# Mutations in a minibinder against a DUF3617 family protein

The target was a DUF3617 family protein from Pseudoduganella albidiflava, possibly a single domain of it.

Target sequence: MWKVLCAGALLTSSAALALGAQPWAFEYRPFKGSYQIYGGSLGDTIRPTNRSRNIQYNVKGPVARQMFDSMGPDLKNVCGADDEQRLRQRADVACTFSAKNGYSCTFGFDLVTGRSIAGSIC

Starting minibinder: FDLLPDKLEVELYYAESPDPEAFPQVLRRISNNDDGSRTLEHQLSFPAKDDGKLKYFNIFIKLRFKR

Predicted starting complex, target first:
């Protein structure tokens, strides 16, 4: 009669071990954020129009942590930043960290021109 | 176009690289589509320091919105 065919089964566990050691590769990864669309400015928002239309993004979680960690050092005495709510900025990007709220970053764009703009104000 | 767009599609992507030329070279682009919608493509790039190693972090944003 036939012999045992079950030999080809079960090295799938070996693949799981390889995942922990993969080399870095350049790769875009999707993530989620929230946004607001407004006209005027963040200090004086109005209803958007064809001539005045902006978007503000807020991102949280691992992406925000990576952004925050990329922006040193902490700013002190700016926008109420202190040891409990830490602030870092680079160009139009601002990121905060607190133990209560975690990491958060904001940035924006002018939707008419495509230019980068701030996503928060002091 | 006097409120939030009725249809807004948002795609957000991120990457990091030791080579800034690894990212697409589109800093921003505004396109008008045949159906009256607009497409905006944005990149936000900045250098990152990690223990003396320079790398770059990039957020790629693609927006499509119409009336």

All structures and binding effects described here were computed rather than measured, and experiments might show something different.

## The binder's strands and flanking loops

The first mutant combined L3Y, in the binder's N-terminal loop, with F57L, in strand 4, and its predicted affinity was compromised. One mutation added an aromatic ring and the other removed one. Neither the starting design nor the mutant could be placed reliably on the target, so contacts offered no explanation, and the starting design remained the running best.

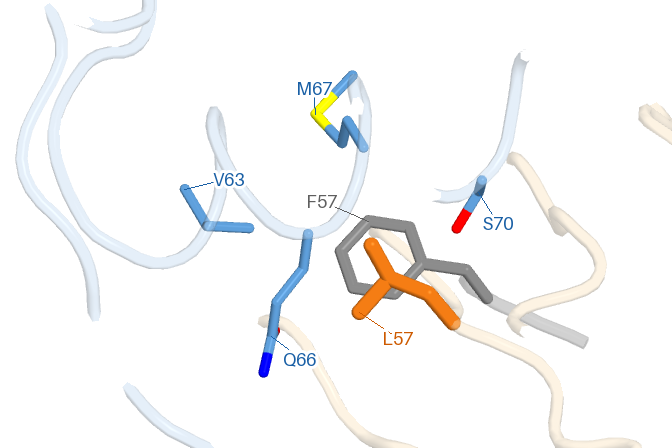
Binder mutation F57L near target V63, Q66, M67 and S70, with the old side chain in gray, the new one in orange and target residues in blue. Only one of the repeated predictions is pictured each time, with dashes for its possible hydrogen bonds; the text counts only contacts that most of the models share.

L12V in strand 1, together with the loop mutation F23M, left the binder's predicted hold on the target looser than that of the running best. Valine shortened one hydrophobic side chain, and methionine replaced a rigid ring with a flexible chain. The binding mode was again unresolved, so the cause was unknown. Both mutations were discarded.

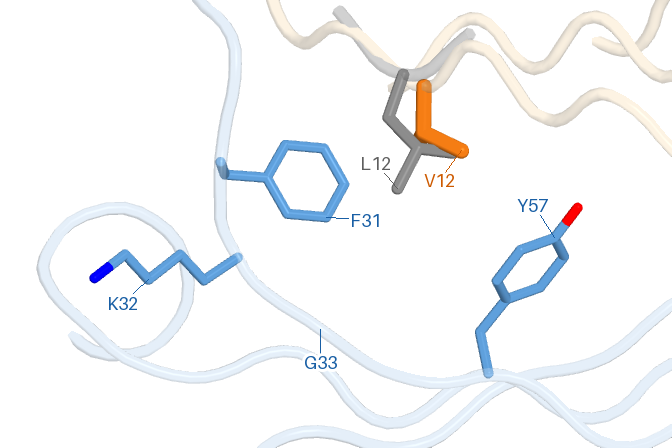
Binder mutation L12V with target F31, K32, G33 and Y57.

For K49T, in strand 3, the consequence for modelled complex formation was a gain. A defined binding mode emerged, in which T49 grazed target S70. So faint a contact hardly explained the result, although the β-branched threonine may have suited the strand better than a long, charged lysine. This mutant became the running best.

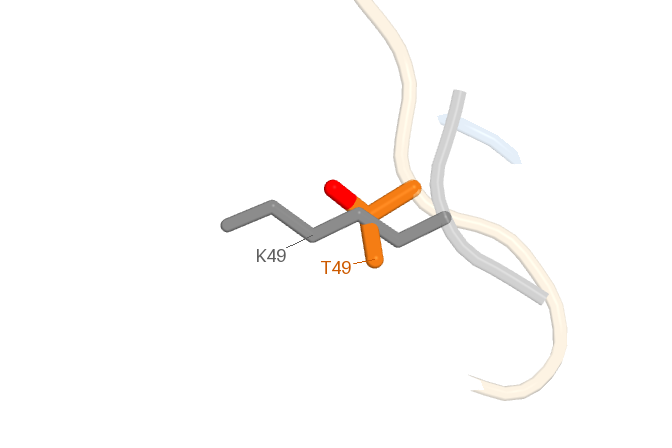
Binder mutation K49T, with no target residue near enough to be drawn.

## Strand 3 and the patch around target L111

With F1L at the N-terminus and H42Y in strand 3, predicted affinity was severely compromised. In the running best, binder F1 had brushed target N50 and binder H42 had rested against target F109. The mutant had no dependable placement, so the new side chains could not be assessed, and neither mutation was retained.

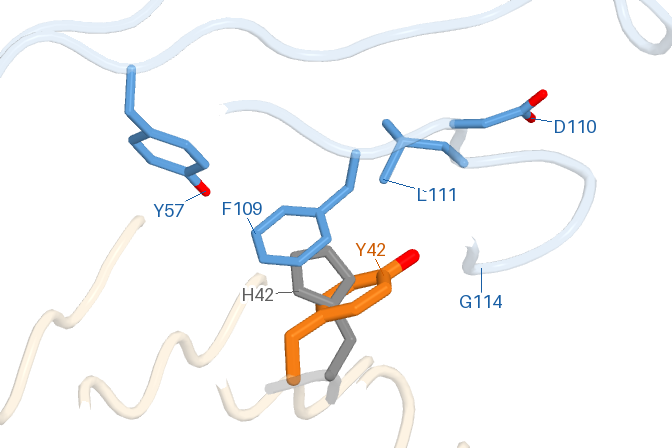
Binder mutation H42Y with target Y57, F109, D110, L111 and G114.

E16I in strand 1, paired with H42Y, made the predicted hold far tighter. Binder Y42 kept the histidine's contact with target F109, extended it to L111 and G114, and formed a hydrogen bond to the L111 backbone. Tyrosine plausibly suited this site because its ring could cover nonpolar surface while its hydroxyl reached the main chain. Binder I16 traded the glutamate's hydrogen bond to target Q66 for packing against the same residue.

Elsewhere, binder L12 and L63 gained contact with target K32 and L111, respectively, while binder A48 left target S70 and binder I59 left target F31. Neither mutation was isolated, but the presence of H42Y here cast suspicion on F1L in the preceding mutant. E16I and H42Y were both carried forward.

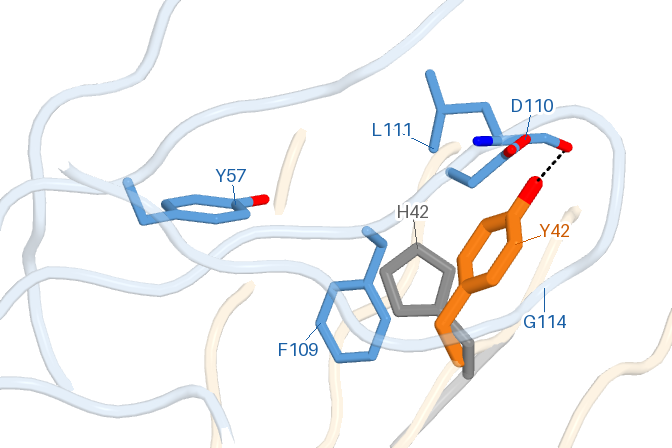
Binder mutation H42Y, made alongside E16I, with target Y57, F109, D110, L111 and G114.

## Target Y28, R90 and Y35

The loop mutation V26Q and the strand 4 mutation F60L together brought a gain in modelled complex formation. Binder position 26 had no persistent target contact as either residue, and L60 lay against target Y28 as the phenylalanine had. Binder I61 newly reached target I55, whereas binder L8 and L12 lost their packing with target Y35 and K32, and binder Y14 lost a hydrogen bond to target Q66. These mixed shifts did not account for the gain. The mutant became the running best.

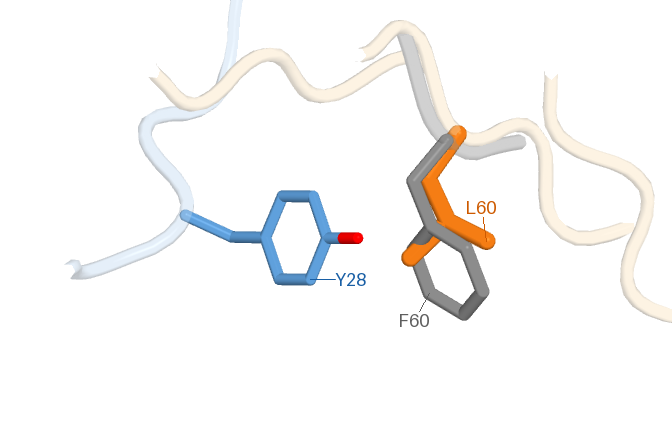
Binder mutation F60L beside target Y28.

Predicted affinity fell with P47W, in strand 3. The proline had only skimmed target S70 and R90, whereas tryptophan lay against R90, as indole rings often do with arginine. Binder Y14 regained its hydrogen bond to target Q66, but binder I61 parted from target I55. Proline's restraint on the backbone may have been worth more than the added contact, and P47 was kept.

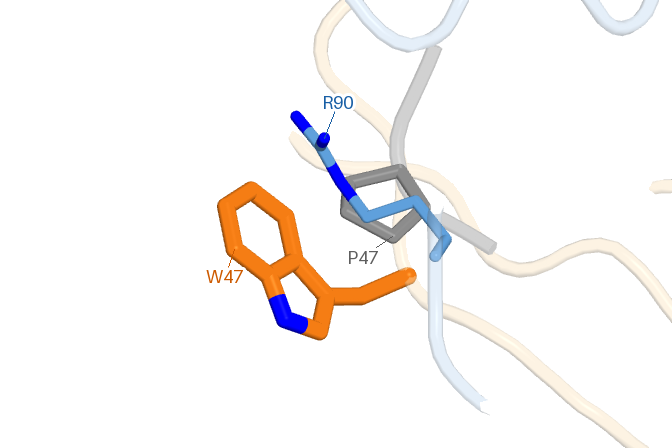
Binder mutation P47W beside target R90.

L8V, in strand 1, left the predicted hold about as it was. Leucine had made glancing contact with target Y35 and I37, and the shorter valine kept only a light touch on Y35. This position apparently contributed too little for the shortening to matter. The running best was unchanged.

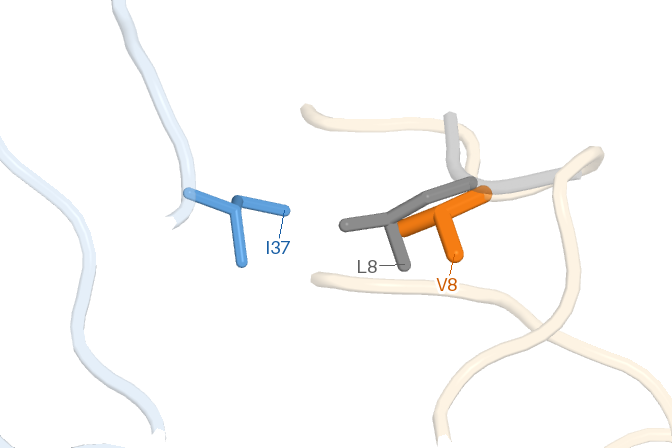
Binder mutation L8V beside target I37.

## The hydrophobic face around target F109

The loop mutation A22K, combined with L44E in strand 3, caused a large loss in modelled complex formation. Binder L44 had nestled among target V93, F107, F109 and S116, but glutamate made only marginal contact with F109 and S116. Binder A22 had rested on target F26, whereas lysine merely grazed target W24. Binder F57 also lost its contact with target Q66. Each mutation put a charge against largely nonpolar surface, where shedding water would be costly, so either could have been responsible. Both were rejected.

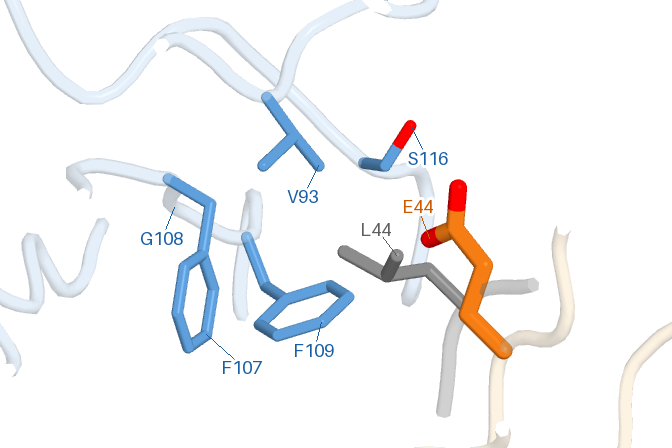
Binder mutation L44E with target V93, F107, G108, F109 and S116.

With Q43L in strand 3 and I61A in strand 4, predicted affinity was compromised. Binder L43 settled against target W24 in place of the glutamine's faint contact with F109. Binder A61 still met target Y57 and F109 but no longer reached I55. Binder L8, Y14 and Q26 gained contacts with target Y35, Q66 and S116, respectively, while binder A15, P18 and A22 lost theirs with the target loop bearing W24 and F26. Disturbance of that loop was one possible cause, and the mutant was set aside.

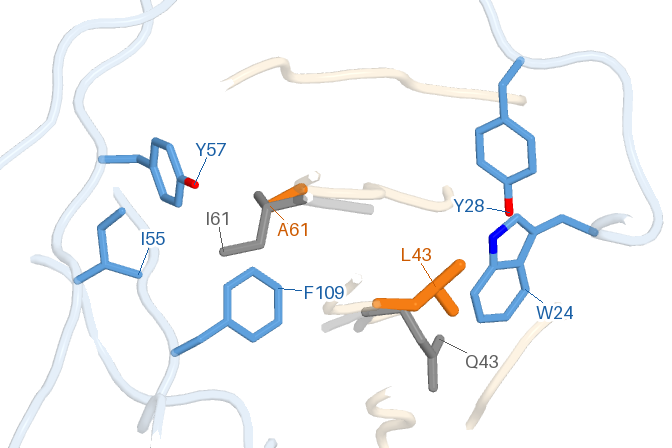
Binder mutations I61A and Q43L with target W24, Y28, I55, Y57 and F109.

Y42F with I61V loosened the predicted hold relative to the running best. Binder F42 covered target F109, L111 and G114 as tyrosine had but, lacking the hydroxyl, lost the hydrogen bond to the L111 backbone. Binder V61 retained target Y57 and F109 and gave up I55. New contacts from binder Y14 to target Q66 and from binder R28 to target G114 did not compensate. The result was consistent with a useful role for the Y42 hydroxyl, without isolating it. Neither mutation was kept.

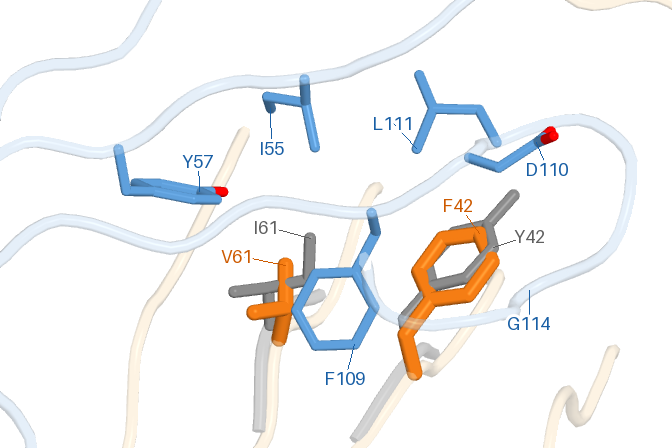
Binder mutations Y42F and I61V with target I55, Y57, F109, D110, L111 and G114.

For L3F in the N-terminal loop and F46G in strand 3, the modelled consequence was a large loss. Binder L3 had lain along target R53, and binder F46 had filled a site lined by target M67, M71, R90 and V93. The mutant could no longer be positioned reliably. Glycine would be expected to empty that site and make the strand more flexible, although a contribution from L3F could not be excluded. The running best stood.

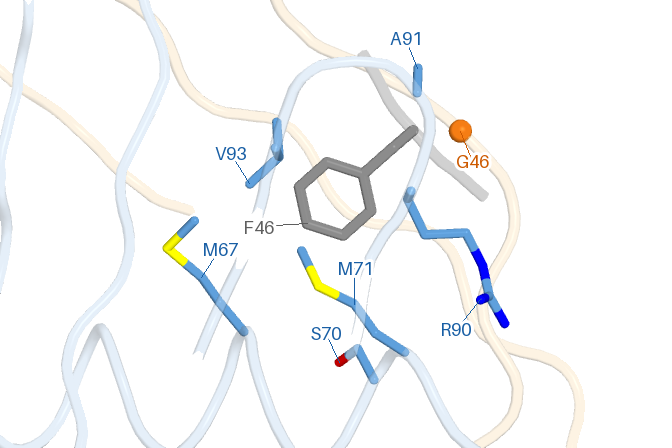
Binder mutation F46G with target M67, S70, M71, R90, A91 and V93.

## Strands 1 and 4, from the target's Y28 loop to its helix

Predicted affinity dropped sharply with N58Y and L60F, both in strand 4. Binder N58 had both touched and hydrogen-bonded to target Y28, whereas tyrosine lost these interactions and lay against target F26. Binder position 60 met Y28 as either residue. Binder F23 gained contact with Y28 as binder P24 lost it, and binder L8 returned to target Y35. Two added rings may have crowded the region while removing a polar anchor. That reading agreed with the earlier gain that included F60L, though position 60 was never changed alone. Both mutations were dropped.

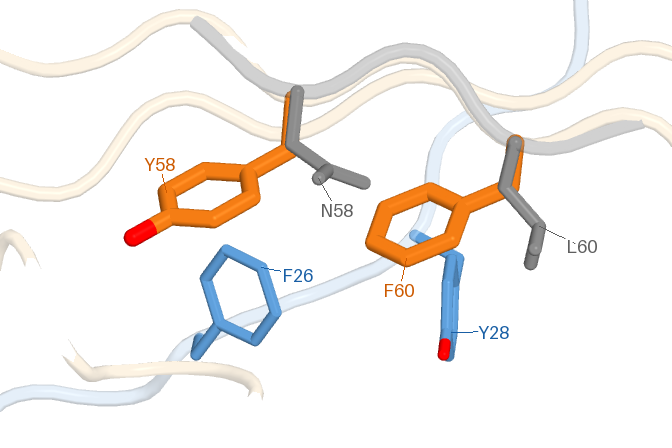
Binder mutations L60F and N58Y with target F26 and Y28.

D50V in strand 3 and I61S in strand 4 left the predicted hold tighter. Binder position 50 had no lasting target contact before or after. Binder S61 gave up target I55, stayed against Y57 and F109, and added a hydrogen bond to Y57. Binder Y14 now both packed against and hydrogen-bonded to target Q66, and binder L8 met target Y35, while binder P18 and P24 lost contact with target W24 and Y28.

Alanine, valine and serine at position 61 had all lost I55, so that loss alone did not decide the outcome. Only serine could offer a hydrogen bond to the target tyrosine, which may have mattered, although the three mutants had different partner mutations. D50V and I61S both entered the running best.

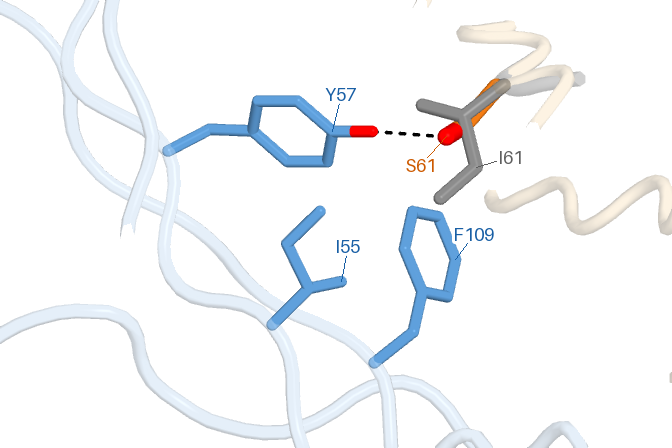
Binder mutation I61S with target I55, Y57 and F109.

Y14D in strand 1 and I59L in strand 4 produced a large loss in modelled complex formation. Binder Y14 had paired its backbone with that of target R29, lain against R29, F31, V63 and Q66, and hydrogen-bonded to Q66. Binder I59 had contacted target M67 and F107. No trustworthy binding mode remained. Replacing a broadly engaged ring with a short, charged aspartate seemed the likelier cause, but leucine's different branching might also have contributed. The mutant was rejected.

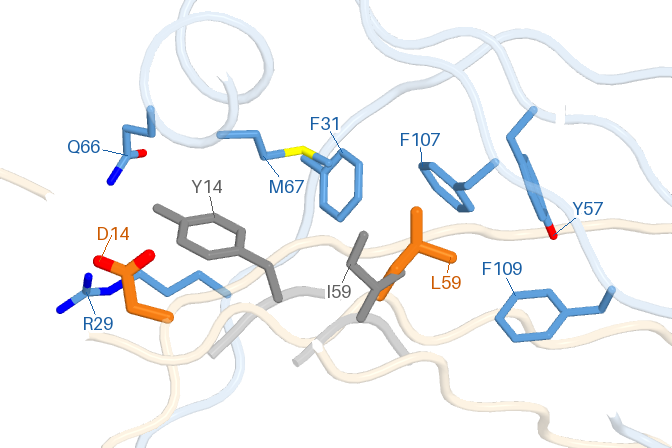
Binder mutations Y14D and I59L, laid onto the earlier design's pose, with target R29, F31, Y57, Q66, M67, F107 and F109.

With Y13W in strand 1 and the loop mutation F23L, predicted affinity was compromised. Binder W13 covered target Y28, R29 and P30 just as tyrosine had, while binder L23 lost the phenylalanine's contact with target F26. Binder A22 also left F26, binder Y14 stopped packing against target Q66, and binder N58 lost its hydrogen bond to target Y28. The larger ring thus found no new partner, and the grip on the target loop appeared to weaken. Neither mutation was adopted.

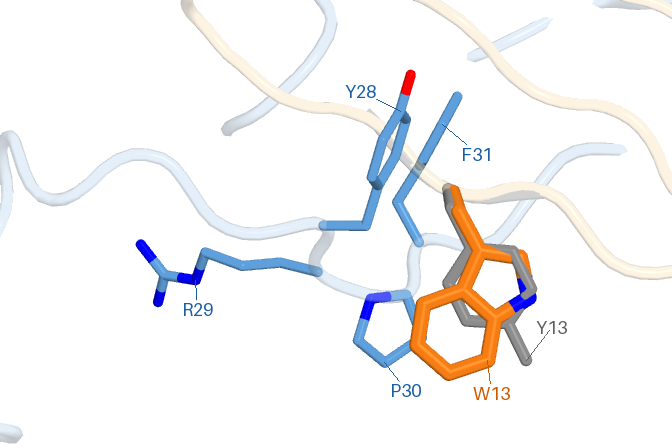
Binder mutation Y13W with target Y28, R29, P30 and F31.

A15M in strand 1 with F57W in strand 4 left the predicted hold looser. Binder M15 added target E27 to the alanine's contacts with F26 and Y28. Binder W57 spread from target M67 to V63 and Q66 and hydrogen-bonded to S70. Binder P18 and E21 also gained contacts, with target F26 and Y28, respectively. However, binder A22 and F23 left target F26, and binder Y14 no longer packed against target Q66. The bulkier side chains may have displaced neighbours that fitted better, and both mutations were discarded.

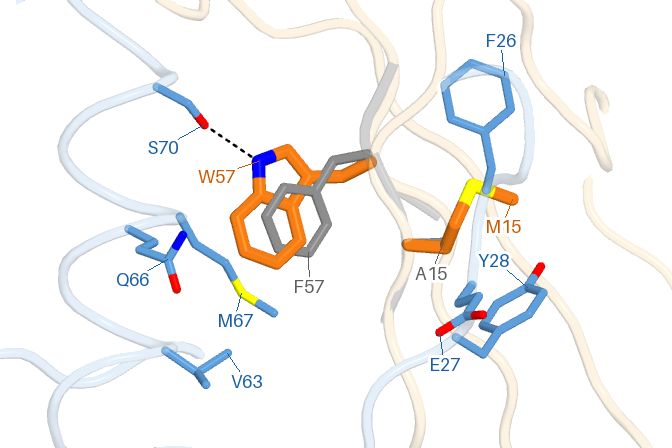
Binder mutations F57W and A15M with target F26, E27, Y28, V63, Q66, M67 and S70.

## What the target wants from a binder

The best design overall carried E16I, V26Q, H42Y, K49T, D50V, F60L and I61S. It had a well-defined modelled interface and was predicted to bind far better than the starting design.

Final minibinder: FDLLPDKLEVELYYAISPDPEAFPQQLRRISNNDDGSRTLEYQLSFPATVDGKLKYFNILSKLRFKR

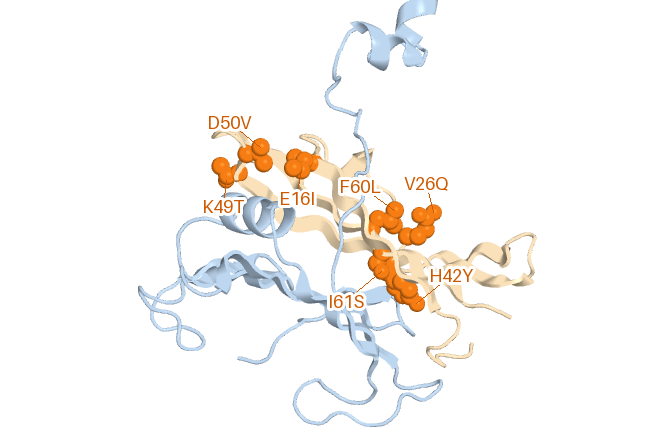
The whole final complex, with the target in pale blue, the binder in pale orange and side chains that differ from the start as orange spheres.

The predictions favored a binder that combined backbone pairing with nonpolar packing. Binder L12 and Y14 formed main-chain hydrogen bonds with target F31 and R29, and binder T49 did so with target S70. Binder L44, F46, F57 and I59 supplied hydrophobic side chains to the surface formed by target M67, M71, V93, F107 and F109. At the edges, binder F1 and L3 lay against target R53, and binder Y13, A15, A22 and F23 covered the target loop from W24 to P30. Most mutations came in pairs, so preferences at single positions remained inferences.

Polar groups were favored where they had a specific partner: binder Y42 with the target L111 backbone, Y14 with target Q66, N58 with target Y28 and S61 with target Y57. The predictions argued against charges at binder positions 14, 22 and 44, against stripping the ring from 23 or 46, and against extra bulk at 13, 15, 47, 57, 58 and 60. Overall, they favored well-fitted hydrophobic side chains and satisfied hydrogen bonds over sheer size.